# Minibinder variants against an ETS domain-containing protein

The target is an ETS domain-containing protein from Didymodactylos carnosus.

Target sequence: MTSEHVTTDEYPKELWMVLRMCKTPVSDWLIVDDKTKIHRRPHLHEFLRLLLDKAEYRSYASYNSVTDGIFKFHLPSKVAKLWQHVKGRHGGHEMTYDKLARAIRFYYKLDIIRPTAGQFTFRFGPNSGFGTVWKPEQNEEIRRLPFKKRPYRNPDITEDDYRTKGWVRVPAPSQCKQNFTNDSS

Starting binder sequence: MKKELSLEEMEEILEKIDAVYQSGEDTEESLEIIRKAMHEVADVKYGGLEAFLKENPDFDEDDPADLVDVGGPLAQMELKDMIAEKRAQ

Here is the predicted structure of the unmutated complex.
């Protein structure tokens, strides 16, 4: 149900004004919460998932291996600055790559991200949901398209939802977990 | 200092921290909600905040970036596990 107003009505006016002030609207980076179905701002690993799927940001970061979830930051300081914009401001501190890298190193302990060989190169771990909850688009031609122009992969979400409400495309629901994610000992 | 949280307390804490991430508010109140949730989880799962910090010396609870990027997601993950365990009883 939508009103006659063109913009989405799920955002407070203050948030909508912030989104308008930026070159990339925060609405392009929201995650649909699995439980409530309401949009929320992403956690860091979800932001990285979205960043790597957006063709317009291939100069910032890209997959080295889509199949294995291995990716590299080409412009790490710009990735950190973009993350600061996307996550919103919590306490006013500037987000630097050093702080981003510290959070990534903590994610090693949580198995959300794993270290791999190479400078600025990382791998999604099983607690990111990679391989069980979501997978990157495997078709290179589709992956090169801007996210909003990709073919629908979830028939329950209408074109109007993507265009008017700024919904992020929902990953396919996970039906099972890999033994890898259940082997946390 | 073992502490127990009821299912209702766990659900309330999780709802509050989820709301912080849904709103994206940049306030001291939002950071305090995350910090409090992390402390409650540490008391239940880690034997207290001091024990948690000893195991994670790079974590700085006074840095908003660490709270938002690490503390909140950790608390959410642990609360979801704790709720699932409580419901299975």
């Amino acid at each position: 149900m939508t009103s006659e107003h063109v913009t989405t009505d799920e955002y407070p006016k203050e948030l909508w004004m912030v989104l308008r002030m930026c070159k990339t609207p925060v609405s392009d980076w929201l995650i649909v919460d699995d439980k409530t179905k309401i949009h929320r701002r992403p956690h860091l690993h979800e932001f990285l998932r979205l960043l790597l799927d957006k063709a317009e940001y291939r100069s910032y970061a890209s997959y080295n291996s889509v199949t294995d979830g291995i990716f590299k930051f080409h412009l790490p300081s710009k990735v950190a600055k973009l993350w600061q914009h996307v996550k919103g401001r919590h306490g006013g501190h500037e987000m630097t790559y050093d702080k981003l890298a510290r959070a990534i190193r903590f994610y090693y302990k949580l198995d959300i991200i794993r270290p791999t060989a190479g400078q600025f190169t990382f791998r999604f771990g099983p607690n990111s949901g990679f391989g069980t909850v979501w997978k990157p688009e495997q078709n290179e031609e589709i992956r090169r398209l801007p996210f909003k122009k990709r073919p629908y992969r979830n028939p329950d979400i209408t074109e109007d939802d993507y265009r008017t409400k700024g919904w992020v495309r929902v990953p396919a629901p996970s039906q099972c977990k890999q033994n890898f994610t259940n082997d946390s000992s | 200092m073992k502490k127990e949280l009821s299912l209702e307390e766990m659900e309330e804490i999780l709802e509050k921290i989820d709301a912080v991430y849904q709103s994206g508010e940049d306030t001291e109140e939002s950071l305090e909600i995350i910090r409090k949730a992390m402390h409650e989880v540490a008391d239940v799962k880690y034997g207290g905040l001091e024990a948690f910090l000893k195991e994670n010396p790079d974590f700085d609870e006074d840095d908003p970036a660490d709270l938002v990027d690490v503390g909140g997601p950790l608390a959410q993950m642990e609360l979801k596990d704790m709720i699932a365990e409580k419901r299975a009883q």

All structures and changes in binding described here are computed predictions, not measurements.

## 1. D69N

Asp69, in binder helix 4, hydrogen-bonds to the target's Trp83, pairs with Lys87 and reaches Tyr107 through its own backbone. The mutation is predicted to weaken binding. The variant cannot be placed reliably, perhaps because asparagine keeps the shape but loses the charge that complements Lys87.

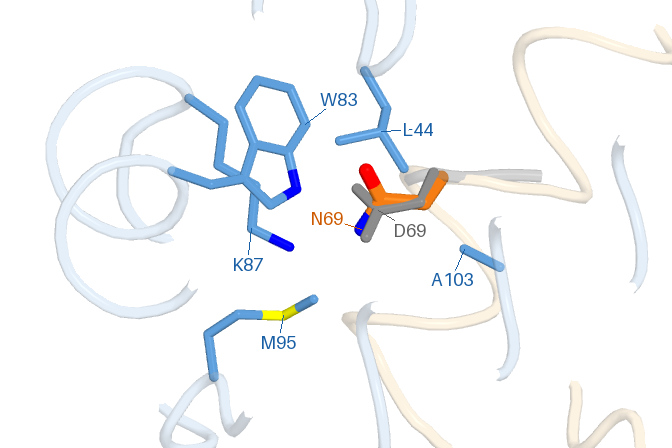
D69N overlaid on the earlier pose near Trp83 and Lys87, with the old side chain gray, the new one orange and target residues blue. Throughout, dashed lines are the polar contacts of just the one model drawn; only those that persist from model to model count as bonds in the text.

## 2. V70F

The binder's Val70, also in helix 4, rests against the target's Ala103 and Phe106. Predicted binding is essentially unchanged, so the starting design remains the current lead. The binder docks differently, with Phe70 against target Trp83, Lys87, Arg89 and Met95, suggesting that the ring does not fit the valine's site.

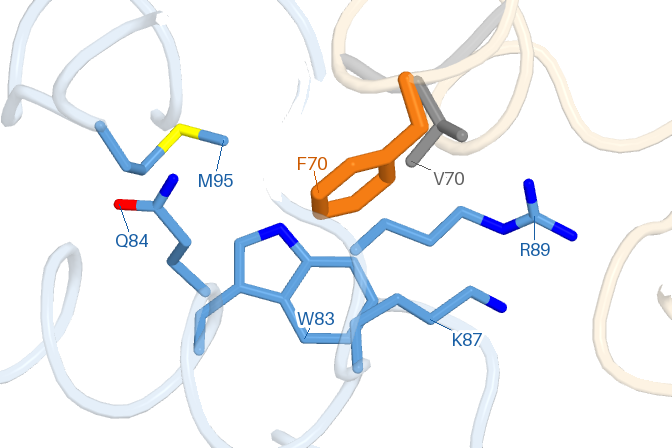
V70F near target Trp83, Lys87, Arg89 and Met95, with the old binder overlaid on the new pose.

## 3. N56D

Asn56, in a binder loop, touches the target's Phe106 and hydrogen-bonds to Lys109. The calculation strongly disfavors the mutation and finds no dependable docking arrangement. Although aspartate could pair with the lysine, its charge may be costly beside an aromatic ring.

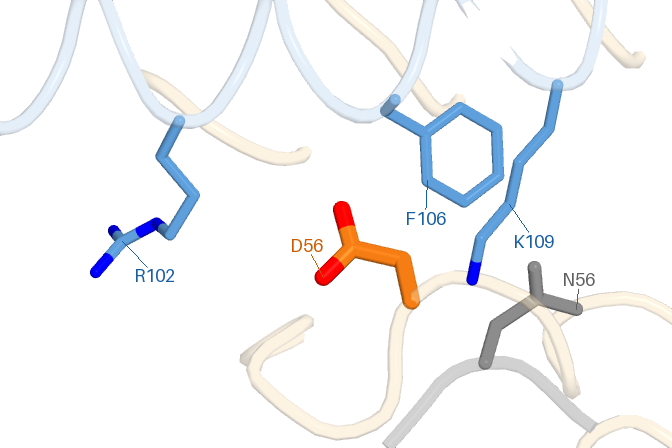
N56D overlaid on the earlier pose near target Phe106 and Lys109.

## 4. F59Y and P64L

The binder's loop residue Phe59 lies against target Phe106, while Pro64, at the start of helix 4, contacts target His93. Together the mutations give a large predicted loss, and the binder's placement becomes uncertain. Either a hydroxyl in a nonpolar contact or the loss of proline's rigidity could be responsible.

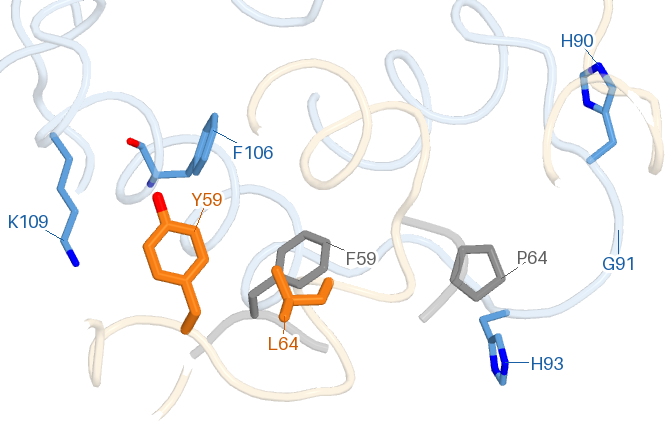
F59Y and P64L with target His93, Phe106 and Lys109.

## 5. D69A

Alanine replaces binder Asp69, the partner of target Trp83 and Lys87. This variant comes out far behind in the prediction. No trustworthy complex emerges, and the steeper loss than with asparagine suggests that hydrogen bonding matters here as well as charge.

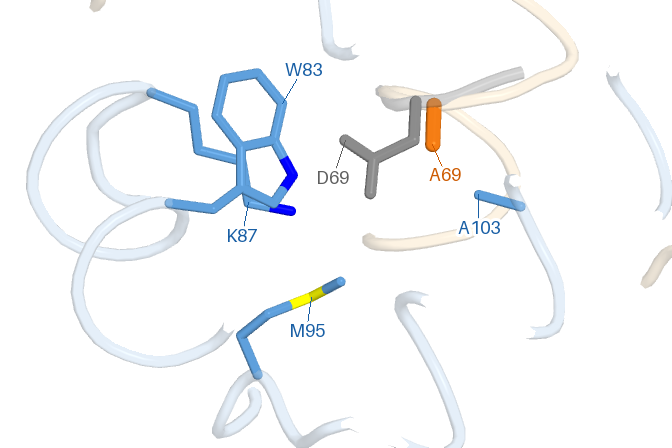
D69A overlaid on the earlier pose near target Trp83 and Lys87.

## 6. P73D

Pro73, within binder helix 4, sits against the target's His43. The variant is expected to be a much weaker binder. Its position on the target is unresolved; plausibly, a carboxylate is a poor substitute for a compact nonpolar ring that also shapes the helix.

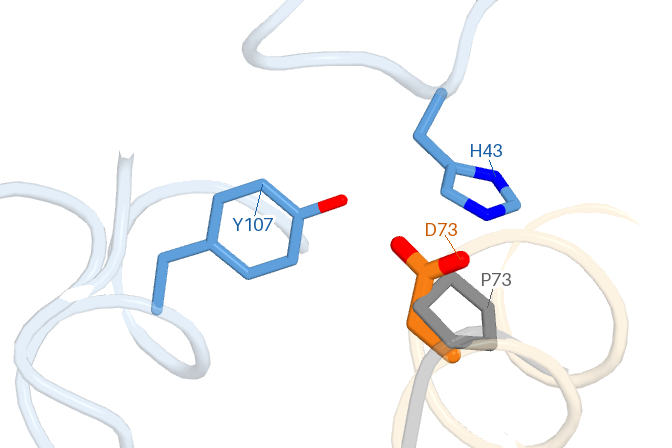
P73D overlaid on the earlier pose near target His43 and Tyr107.

## 7. Y21H

Tyr21, in binder helix 1, also leans on the target's His43. Histidine brings a predicted gain, and this variant becomes the current lead. His21 keeps that contact, touches target Arg41 and hydrogen-bonds to the backbone of Arg41 and Pro42, while binder Gln22 adds hydrogen bonds to Arg41. A smaller ring with polar nitrogens appears to suit this loop's exposed backbone.

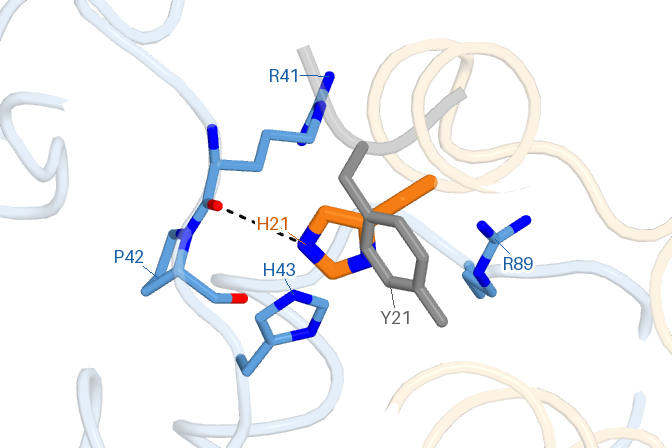
Y21H with target Arg41, Pro42 and His43.

## 8. D66S

Asp66, in binder helix 4, forms a salt bridge with the target's Arg102. The mutation is predicted to weaken binding sharply. No reliable binding mode remains, probably because short, neutral serine cannot replace the ion pair.

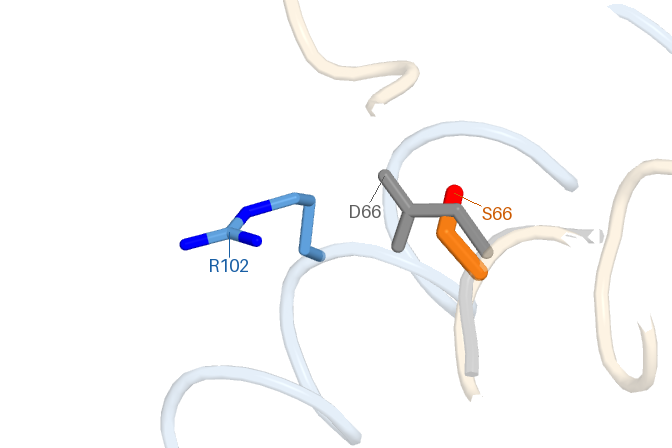
D66S with target Arg102.

## 9. D26E and D69N

The binder's loop residue Asp26 touches target Arg89, and Asp69 engages target Trp83, Lys87 and Tyr107. The pair is heavily disfavored by the calculation, which cannot settle on a complex. D69N was already unfavorable alone and is a likely contributor, but the effect of D26E cannot be separated here.

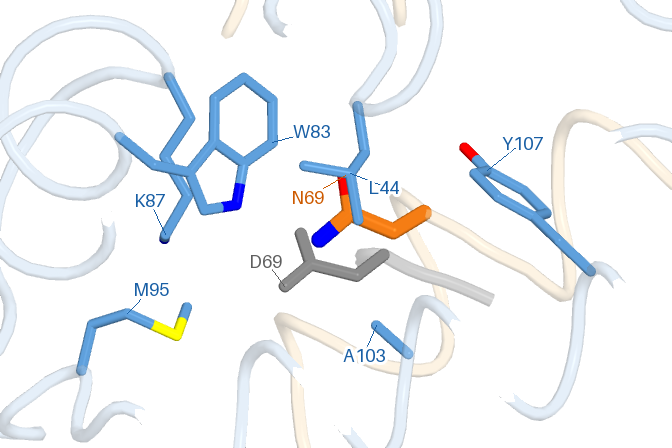
D69N near target Trp83, Lys87 and Tyr107.

## 10. H21Y and M38L

Binder His21 contacts target Arg41, Pro42 and His43, whereas Met38, in binder helix 2, has no lasting contact with the target. The variant comes out ahead in the prediction, and both mutations enter the current lead.

The restored Tyr21 rests on target His43 and shares a backbone hydrogen bond with Arg41. Binder Gln22 leaves target Arg40 and Arg41 for Ile38, and binder Val68 and Asp69 gain close contacts with target His90 and Lys87, respectively. Leu38 makes no persistent target contact either. Since it is now the only difference from the starting design, it may help indirectly, though the contacts do not show how.

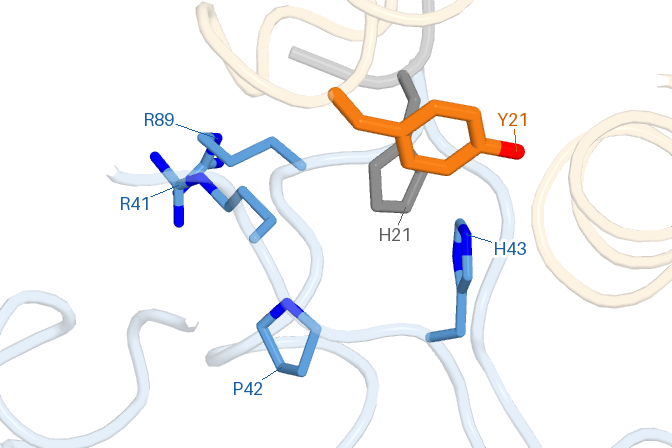
H21Y with target Arg41, Pro42 and His43.

## 11. Y21P and L74M

Binder Tyr21 meets target Arg41 and His43, and Leu74, in helix 4, lies across target Phe106 and Leu110. The result is a large predicted loss. Pro21 touches target Arg40 instead, and Met74 keeps only Leu110. Binder Asp26 and Val68 lose target His90, although Asp69 gains a salt bridge with Arg89. Proline may distort helix 1, or methionine may fill the nonpolar patch less well.

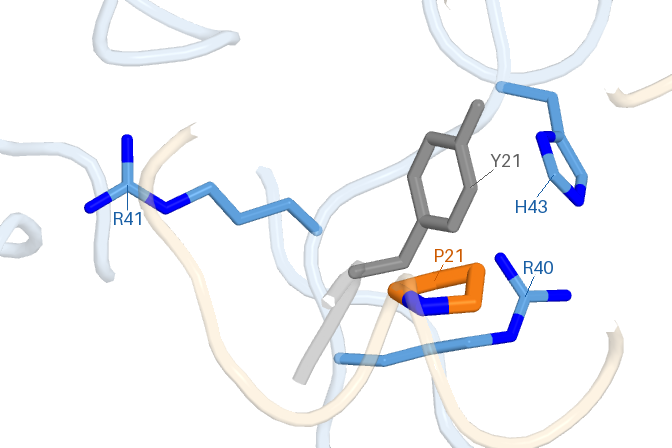
Y21P with target Arg40, Arg41 and His43.

## 12. Y21E and D69E

Glutamate replaces both binder Tyr21, beside target Arg41 and His43, and Asp69, beside target Trp83 and Lys87. The variant falls far behind in the prediction, with no credible placement. Losing the ring at position 21 or overreaching at position 69 could each explain this.

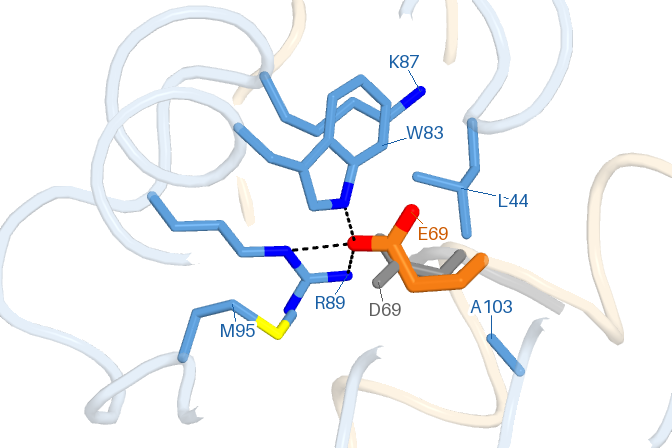
D69E near target Trp83, Lys87 and Arg89.

## 13. D26E

Binder Asp26 now touches target Arg89 and His90 and hydrogen-bonds to the latter. The mutation is predicted to strengthen binding greatly, making this variant the current lead.

Glu26 forms a salt bridge with target Arg89, which its extra methylene probably brings within reach. Binder Gln22 gains hydrogen bonds to target Thr36 and the backbone of Ile38 and His39. These gains apparently outweigh lost contacts, including those from binder Tyr21 to target Arg41 and from Val68 to His90. Variant 9 thus contained a mutation that is favorable here, probably masked by D69N.

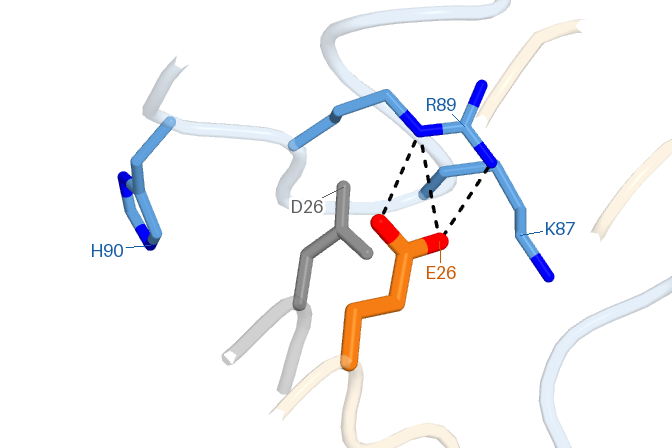
D26E with target Lys87, Arg89 and His90.

## 14. Y21M

Binder Tyr21 retains its contact with target His43. With methionine, the design is expected to be a far weaker binder. Met21 only grazes His43, and binder Gln22 loses its hydrogen bonds to target Thr36, Ile38 and His39. New contacts, including a salt bridge from binder Glu26 to target Lys87, do not compensate. A ring, whether tyrosine or histidine, may be needed to seat helix 1.

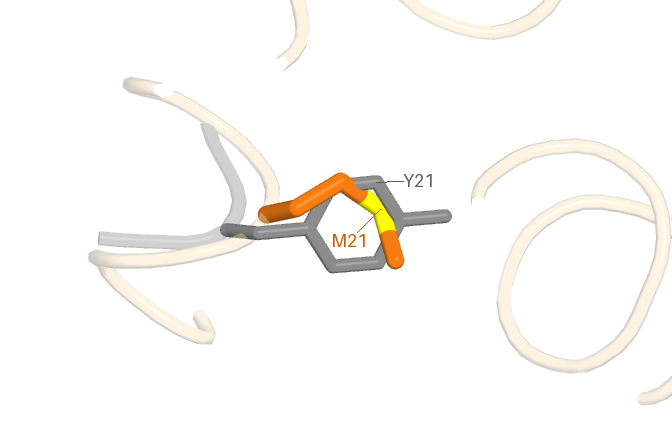
Y21M with the old binder overlaid on the new pose and no target residue near enough to draw.

## 15. G24V and D63L

Both positions are in binder loops: Gly24 brushes target Arg41, and Asp63 pairs with target Lys99. The calculation disfavors the combination by a wide margin. The binder shifts, leaving Val24 and Leu63 in marginal contact with target Gly88 and Arg102, respectively. Binder residues 20, 21 and 23 gain backbone hydrogen bonds to target Arg41, but Gln22 loses its network. A stiffer loop or the missing salt bridge could be the cause.

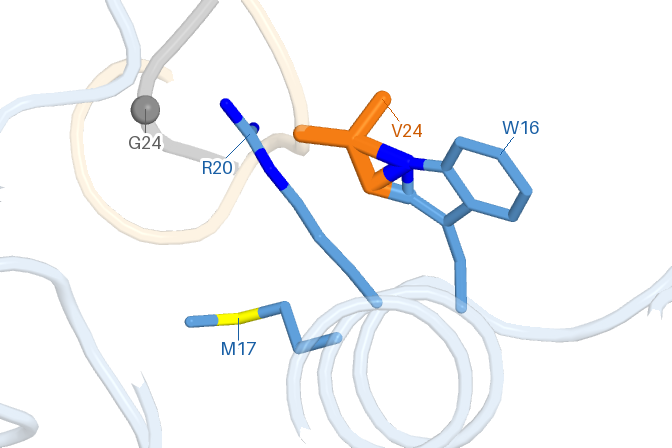
G24V near target Trp16, Met17 and Arg20, with the old binder overlaid on the new pose.

## 16. D69I

In the current lead, binder Asp69 hydrogen-bonds to target Trp83 and Tyr107 and pairs with Arg89. Isoleucine produces a large predicted loss, and docking becomes unreliable. Nonpolar bulk apparently cannot replace a carboxylate's hydrogen bond and ion pair.

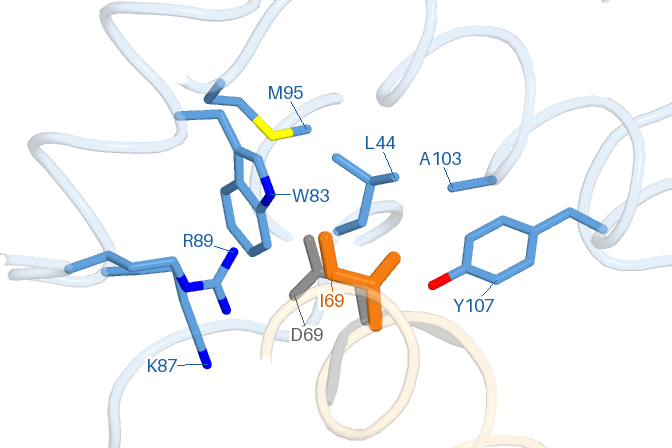
D69I overlaid on the earlier pose near target Trp83, Lys87 and Arg89.

## What the target wants

The best design is variant 13, which differs from the start by D26E and M38L. It has a confidently modelled interface and is predicted to bind much more strongly.

Final binder sequence: MKKELSLEEMEEILEKIDAVYQSGEETEESLEIIRKALHEVADVKYGGLEAFLKENPDFDEDDPADLVDVGGPLAQMELKDMIAEKRAQ

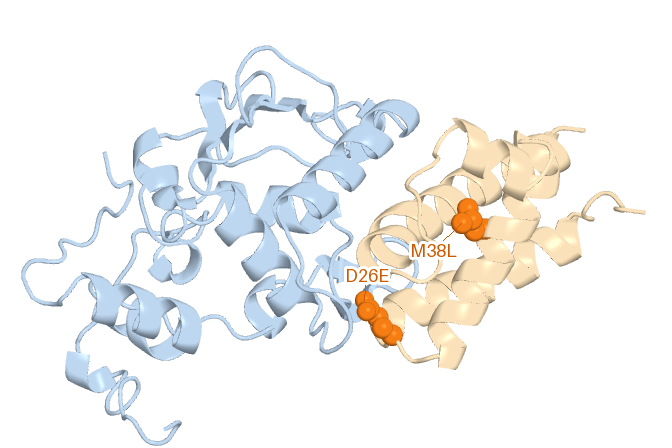
The final complex, with the target pale blue, the binder pale orange and side chains that differ from the start as orange spheres.

The predictions favor acidic binder residues facing the target's basic side chains: Glu26 and Asp69 at Arg89, Asp66 at Arg102 and, on less direct evidence, Asp63 at Lys99. Asp69 also bonds to target Trp83, and every variant replacing it falls behind.

The target's nonpolar patch of Ala103, Phe106, Leu110 and Ile112 is covered by binder Phe52, Val70, Leu74 and Met77, with neutral Asn56 at its edge. At target His43, the calculation favors Pro73 and an aromatic ring at binder position 21, while neighboring Gln22 supplies hydrogen bonds to target Thr36, Ile38 and His39. Binder Leu38 is worth keeping despite its unexplained role.

The predictions argue against neutralizing binder Asp66 or Asp69, removing the ring at position 21, or introducing aspartate at 56 or 73. Negative charge appears to help at specific sites, rather than everywhere on this basic surface.